# Fitting a minibinder to a ferredoxin surface

How does a small protein cover a surface where nonpolar side chains lie among acids and arginines? Burying the nonpolar groups is favorable, but any charge that loses its water along the way needs a new partner. Here the surface belongs to a ferredoxin from Actinomycetota, possibly one domain of the full protein, and the binder is a helical minibinder of 87 residues.

Target sequence: MTVRLRVDWPDCRARGLCHEVLPELVDLDEWGYPVITGEVTPELLADARVAVRMCPRLALRLVT

Starting binder sequence: SPDERLERRVFIAMIRAAMRMLRVEYREAGELKTKSGRARFERFIRRFKRMIRRVRSGEMKPPYTVAELKKIKDPAYRRIFKEILAQ

In silico complex, binder last:
Amino acid sequence: MTVRLRVDWPDCRARGLCHEVLPELVDLDEWGYPVITGEVTPELLADARVAVRMCPRLALRLVT
Amino acid sequence: SPDERLERRVFIAMIRAAMRMLRVEYREAGELKTKSGRARFERFIRRFKRMIRRVRSGEMKPPYTVAELKKIKDPAYRRIFKEILAQ
Repeated sequence: MTVRLRVDWPDCRARGLCHEVLPELVDLDEWGYPVITGEVTPELLADARVAVRMCPRLALRLVT
Repeated sequence: SPDERLERRVFIAMIRAAMRMLRVEYREAGELKTKSGRARFERFIRRFKRMIRRVRSGEMKPPYTVAELKKIKDPAYRRIFKEILAQ
């Protein structure tokens, strides 16, 4: 069972916060939108949960 | 402006709340029991502290406006927003 980050594109406002909080899994494209670069490993799960909670538009979700 | 100051205060308070949440998440995962887990925790805390400094200096802008904060449904954001308004 893998845990992944997903971006709800209709809700995303390209604010860059998720990259600031979790650069290990989130990059930004040339337009400032998030690009998910890998799966959420067990070591990063707590970090990812905090990143999800910090998103002001709730554009990030954890999925299995 | 007063709105910009409010936006900064809420964002800084939210970053501090995130630091408290991070500690809880790491403790519950058993990560604070290992040297590597503690090191990751402390690295993330330093990242948040750096973000607070950047917000205070004006280098980093809050990711929302007062208008957007009034519409946020997240209970933690709403609680922080109300607490700051009461001051």

The structures are computed rather than measured, and so is every verdict on whether a mutation strengthens, weakens or maintains binding. Each round makes one mutation in the reference, the best design so far, which at first is the starting binder. A mutation is carried forward only if it scores above the reference.

## Around target V21 and R53

Q: In round 1, what does R47G do? Binder R47, on helix 2, lies against target V21 and P23, hydrogen bonds to the V21 backbone and forms a salt bridge with target E24.

A: It scores far below the reference, and the binder can no longer be placed reliably on the target. Glycine has no side chain to supply these interactions, and its flexibility may also loosen the helix.

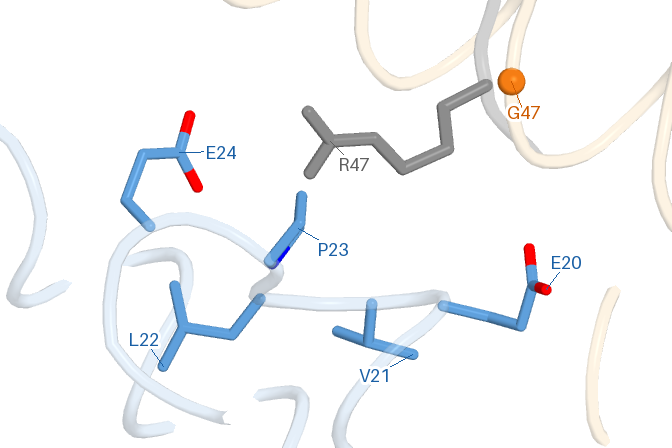
R47G near target E20, V21, L22, P23 and E24, with the old side chain in gray, the new residue in orange and the target's residues in blue. Here and below, any dashes link polar atoms that lie close in one sampled model; the text goes by what most predictions agree on, which may be fewer bonds.

Q: Binder A18, on helix 1, touches target M54. How does A18M fare in round 2?

A: The mutation is predicted to be harmless but no improvement, so A18 stays. Methionine reaches target V50 and R53 as well as M54. Elsewhere, binder L22 gains target A46 while binder M51 loses target V21, so the gains and the loss may cancel.

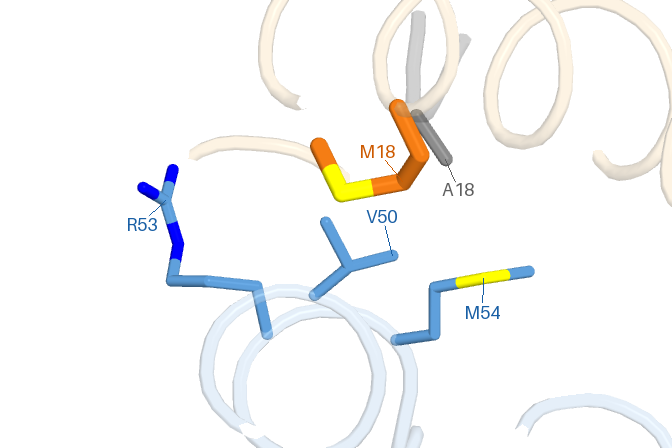
A18M beside target V50, R53 and M54.

Q: Round 3 tests R54M on helix 2, where the binder's arginine forms a salt bridge with target E20. What follows?

A: The variant scores below the reference. Methionine only grazes E20, and the missing charge pair is the likely cause. Other contacts shift too: binder F48 leaves target V21, for example, while binder E68 pairs with target R13.

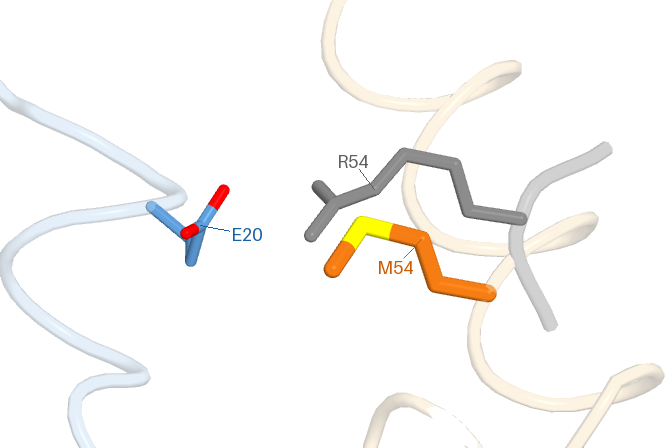
R54M with target E20.

Q: Binder A76, on helix 4, is just within reach of target R53. What is the effect of A76E in round 4?

A: It scores about level with the reference and is not kept. The glutamate remains at the fringe of R53 and forms no salt bridge. An opposite charge nearby seems to offer little unless the groups actually meet.

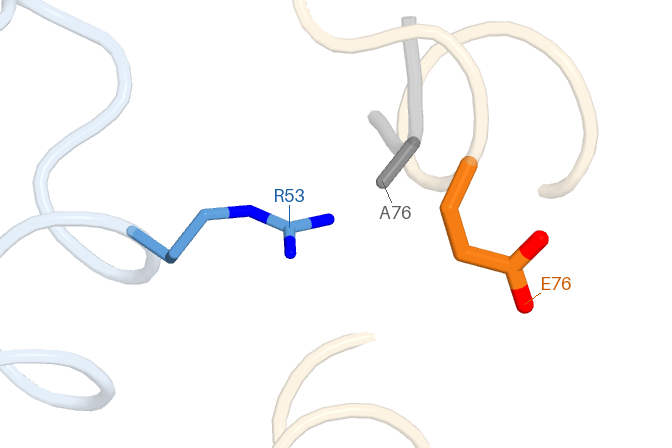
A76E with target R53.

Q: Binder M51, on helix 2, rests against target V21. What happens with M51G in round 5?

A: This mutation is predicted to be very harmful, and no dependable model of the complex emerges. Glycine probably uncovers the nonpolar valine, destabilizes helix 2, or both.

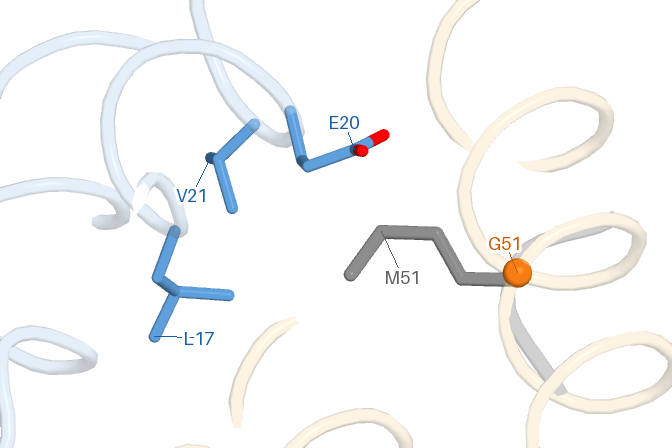
M51G laid onto the reference pose, near target L17, E20 and V21.

Q: Round 6 makes M14A on helix 1, where the binder's methionine only brushes target R53. How does it compare?

A: It scores above the reference, so M14A is carried forward. The alanine makes only marginal contact with target M54, and the contacts do not explain the gain. One possibility is that a small, helix-favoring residue serves better than a flexible one with little to hold.

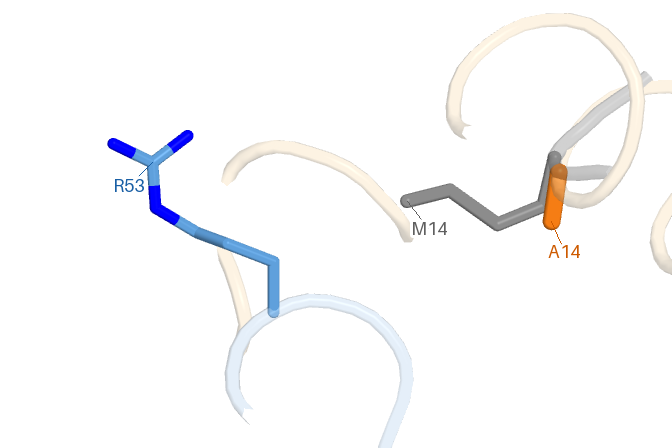
M14A with target R53.

## The charged rim

Q: Binder E31 sits in a loop, skimming target P42 and E43. Does E31Q change anything in round 7?

A: The swap is predicted to be harmless, and the reference stands. Glutamine skims the same residues. Any repulsion between binder E31 and target E43 is presumably too weak to matter at this edge.

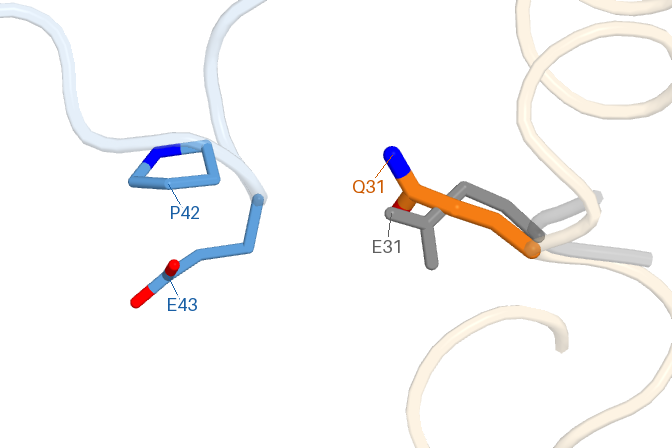
E31Q near target P42 and E43.

Q: Binder R40, on helix 2, lies against target E43. What does R40E do in round 8?

A: The design falls far below the reference, with its position on the target left uncertain. Although the arginine makes no modelled salt bridge, reversing its charge puts an acid beside target E43 and near D47. Repulsion is a reasonable inference.

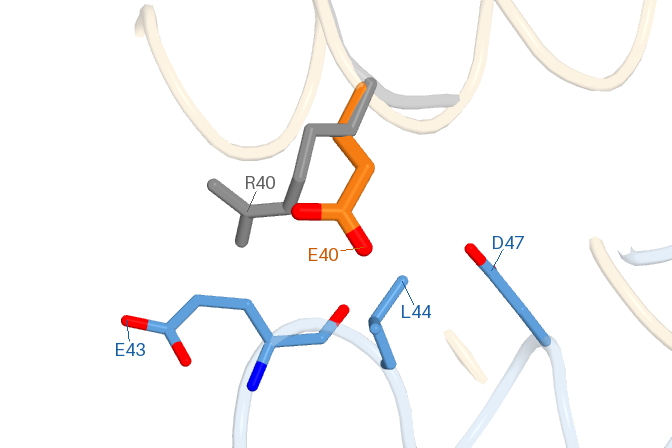
R40E laid onto the reference pose, with target E43, L44 and D47.

Q: Round 9 returns to binder R54 and its salt bridge with target E20. How does R54H score?

A: It scores far below the reference. Histidine makes no lasting contact with the target, and among other shifts, binder P63 loses its hold on target R15 and P56. Being shorter than arginine and mostly uncharged at neutral pH, histidine is probably a poor partner for E20.

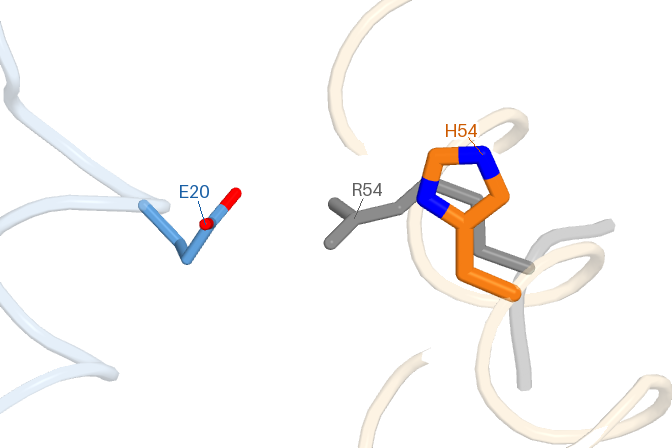
R54H with target E20.

Q: Binder E25, on helix 1, touches target A46 and R49 and forms a salt bridge with the latter. What comes of E25Q in round 10?

A: The mutation is predicted to be harmful. Glutamine still touches A46 but offers R49 only a hydrogen bond, and binder I72 loses target P56. Since the amide is nearly the same shape as the acid, the charge appears to be what matters.

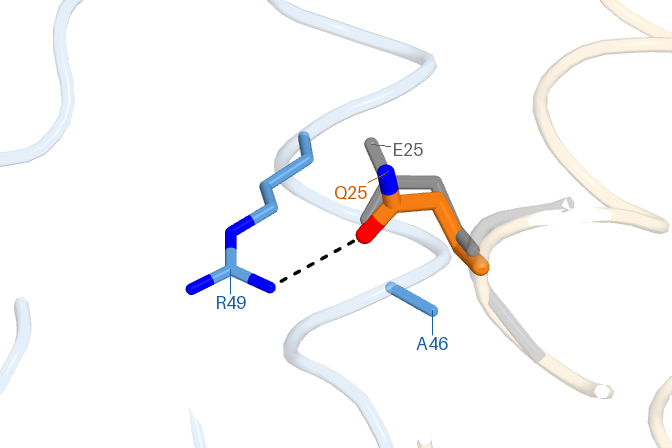
E25Q beside target A46 and R49.

## The target acids D47 and E20

Q: Binder F44, on helix 2, contacts target V21 and D47. What does the extra hydroxyl of F44Y do in round 11?

A: The variant scores below the reference. Tyrosine stays against D47 but loses V21, and binder P63 and D74 lose contact with target P56 and L58, respectively. The enlarged side chain may fit this space less easily.

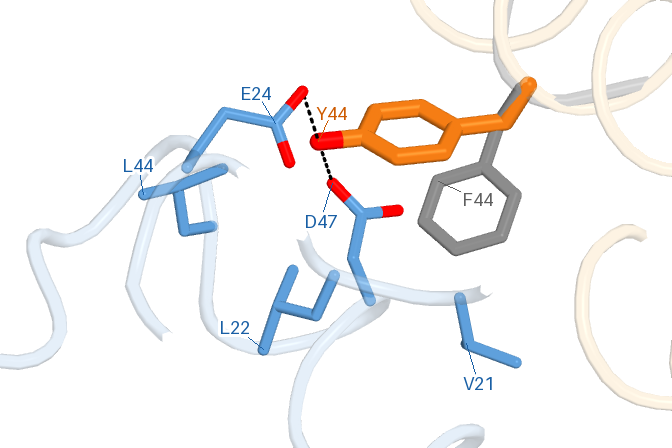
F44Y among target V21, L22, E24, L44 and D47.

Q: In round 12, R54E replaces the binder arginine that pairs with target E20. What is the result?

A: It is predicted to be very harmful. The new glutamate sits close to the like charge of E20. Binder F48 loses target M54 and binder P63 loses target R15, although binder E68 gains salt bridges to target R13 and R57. Methionine, histidine and glutamate all fall short here, which suggests a need for a long, positive side chain.

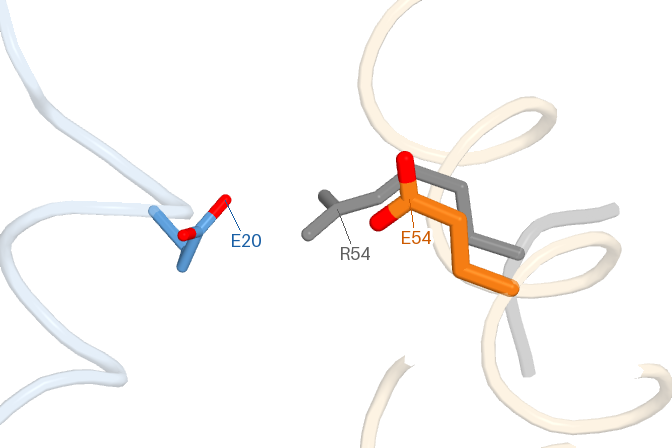
R54E with target E20.

Q: Binder Y26, on helix 1, lies over target A46 and D47 and hydrogen bonds to D47. How does Y26E fare in round 13?

A: It scores far below the reference and yields no trustworthy bound arrangement. Glutamate removes both the ring and the hydrogen bond donor while bringing negative charge toward D47. Any of these could contribute.

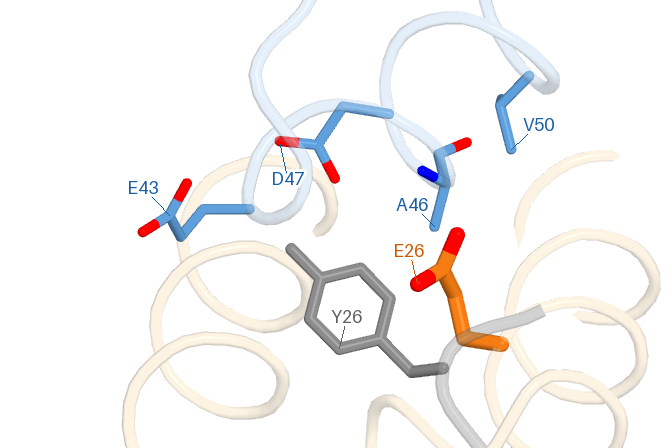
Y26E laid onto the reference pose, with target E43, A46, D47 and V50.

Q: Round 14 tests F44S, removing the binder ring that touches target V21 and D47. What happens?

A: The variant scores far above the reference and replaces it, so F44S joins M14A. Serine hydrogen bonds to D47, and binder M51 gains target E20. Binder F48 loses target V50, and binder I72 and Y77 lose target P56. A small donor probably suits the carboxylate better than a bulky ring does. Tyrosine also has a hydroxyl, but it makes no such bond, so placement seems essential.

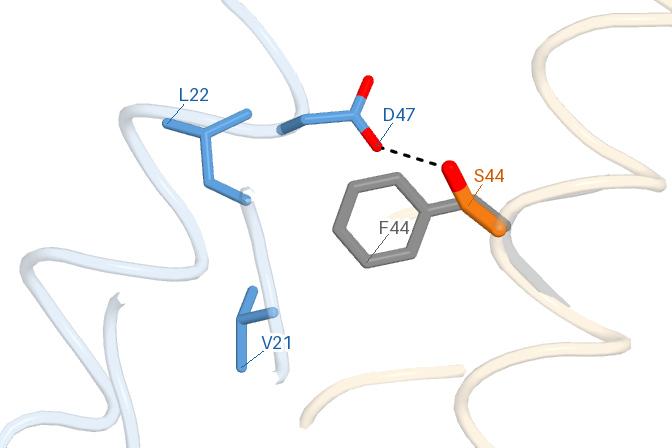
F44S near target V21, L22 and D47.

## The target helix from D47 to M54 and its adjoining loop

Q: In the current reference, binder M21 on helix 1 leans against target R53. What does M21Q do in round 15?

A: The mutation is predicted to be very harmful. Glutamine touches both R53 and target V50, so lost contact does not explain the drop. It may be costly to partly bury a polar amide that finds no hydrogen bond on the target.

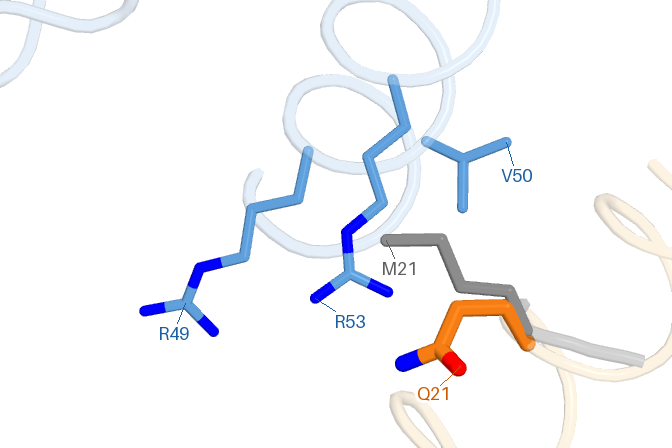
M21Q beside target R49, V50 and R53.

Q: Binder S44 now hydrogen bonds to target D47. How does S44D compare in round 16?

A: It scores far below the reference, and the prediction fails to settle on a bound position. Aspartate is also small and polar, but its charged side chain cannot donate a hydrogen bond and likely repels D47. Small size alone is apparently not enough.

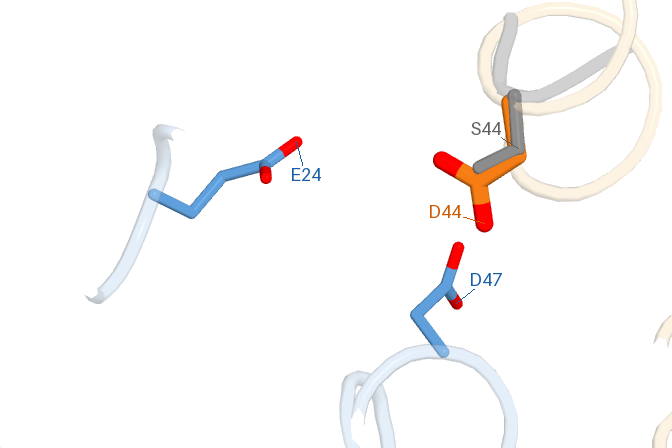
S44D laid onto the reference pose, with target E24 and D47.

Q: Binder I15, on helix 1, makes glancing contact with target M54. What does I15V do in round 17?

A: Trimming this side chain is predicted to be harmless, but it brings no gain and I15 stays. Valine is just as peripheral, which may explain the tie. Binder R47 loses its packing and hydrogen bond with target V21 at no evident cost, so not every change in modelled contacts affects the ranking.

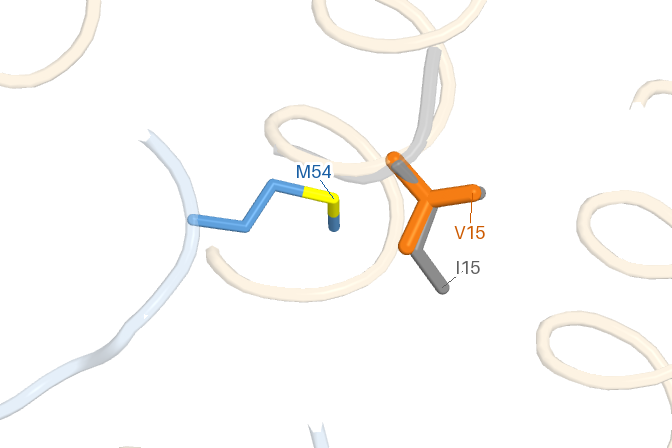
I15V with target M54.

Q: Binder D74, in the loop before helix 4, pairs with target R53 in the starting design but scarcely reaches it in the reference. What follows from D74N in round 18?

A: The mutation is predicted to be helpful and is kept. Asparagine hydrogen bonds to the backbone of target R53 and C55, makes a backbone-to-backbone hydrogen bond with target P56, and nestles against P56 and L58. Nearby, binder I72 regains target P56, while binder K73 pairs with target D11 and touches target R57. Unlike aspartate, the amide can donate to backbone carbonyls, which probably lets the loops draw together.

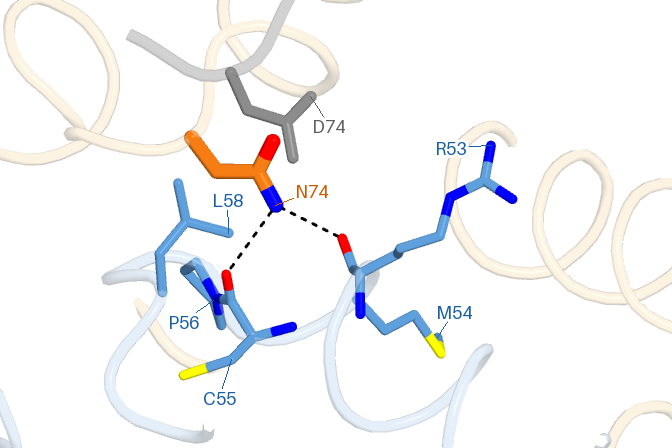
D74N among target R53, M54, C55, P56 and L58.

## The whole interface

The best design overall carries M14A, F44S and D74N. It scores far above the starting binder, and its interface is predicted with confidence.

Final binder sequence: SPDERLERRVFIAAIRAAMRMLRVEYREAGELKTKSGRARFERSIRRFKRMIRRVRSGEMKPPYTVAELKKIKNPAYRRIFKEILAQ

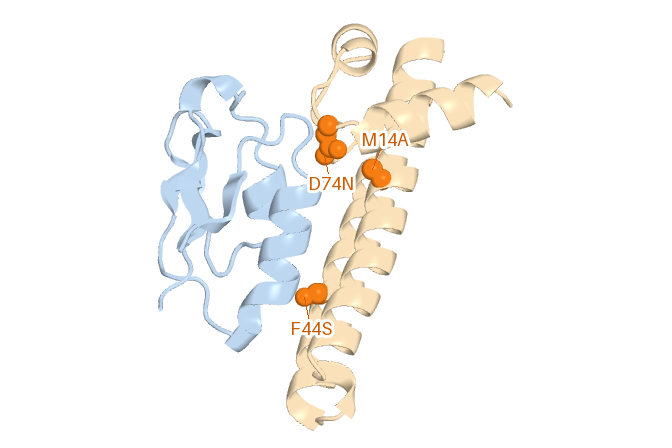
The final complex, with the target in pale blue, the binder in pale orange and the side chains that differ from the start as orange spheres.

The predictions favor a binder that matches the target's charges where side chains meet. That means arginine at binder positions 40, 47 and 54, facing target E43, E24 and E20, and glutamate at binder position 25, facing target R49. They also favor neutral hydrogen bond donors: binder Y26 and S44 for target D47, and binder N74 for the target backbone at R53 and C55.

Methionine is preferred to the alternatives tried at binder positions 21 and 51, and alanine is preferred to methionine at 14. Binder F11, L22, F48 and Y77 cover nonpolar target residues in the model, though none is tested by mutation. Binder positions 15, 18, 31 and 76 tolerate the mutations tried without gaining from them.

The predictions argue against acids at binder positions 26, 40, 44 and 54, all of which face target acids. They also disfavor glycine at 47 or 51 in helix 2, an aromatic ring at 44, glutamine at 21, and neutral replacements for the salt bridge partners at 25 and 54.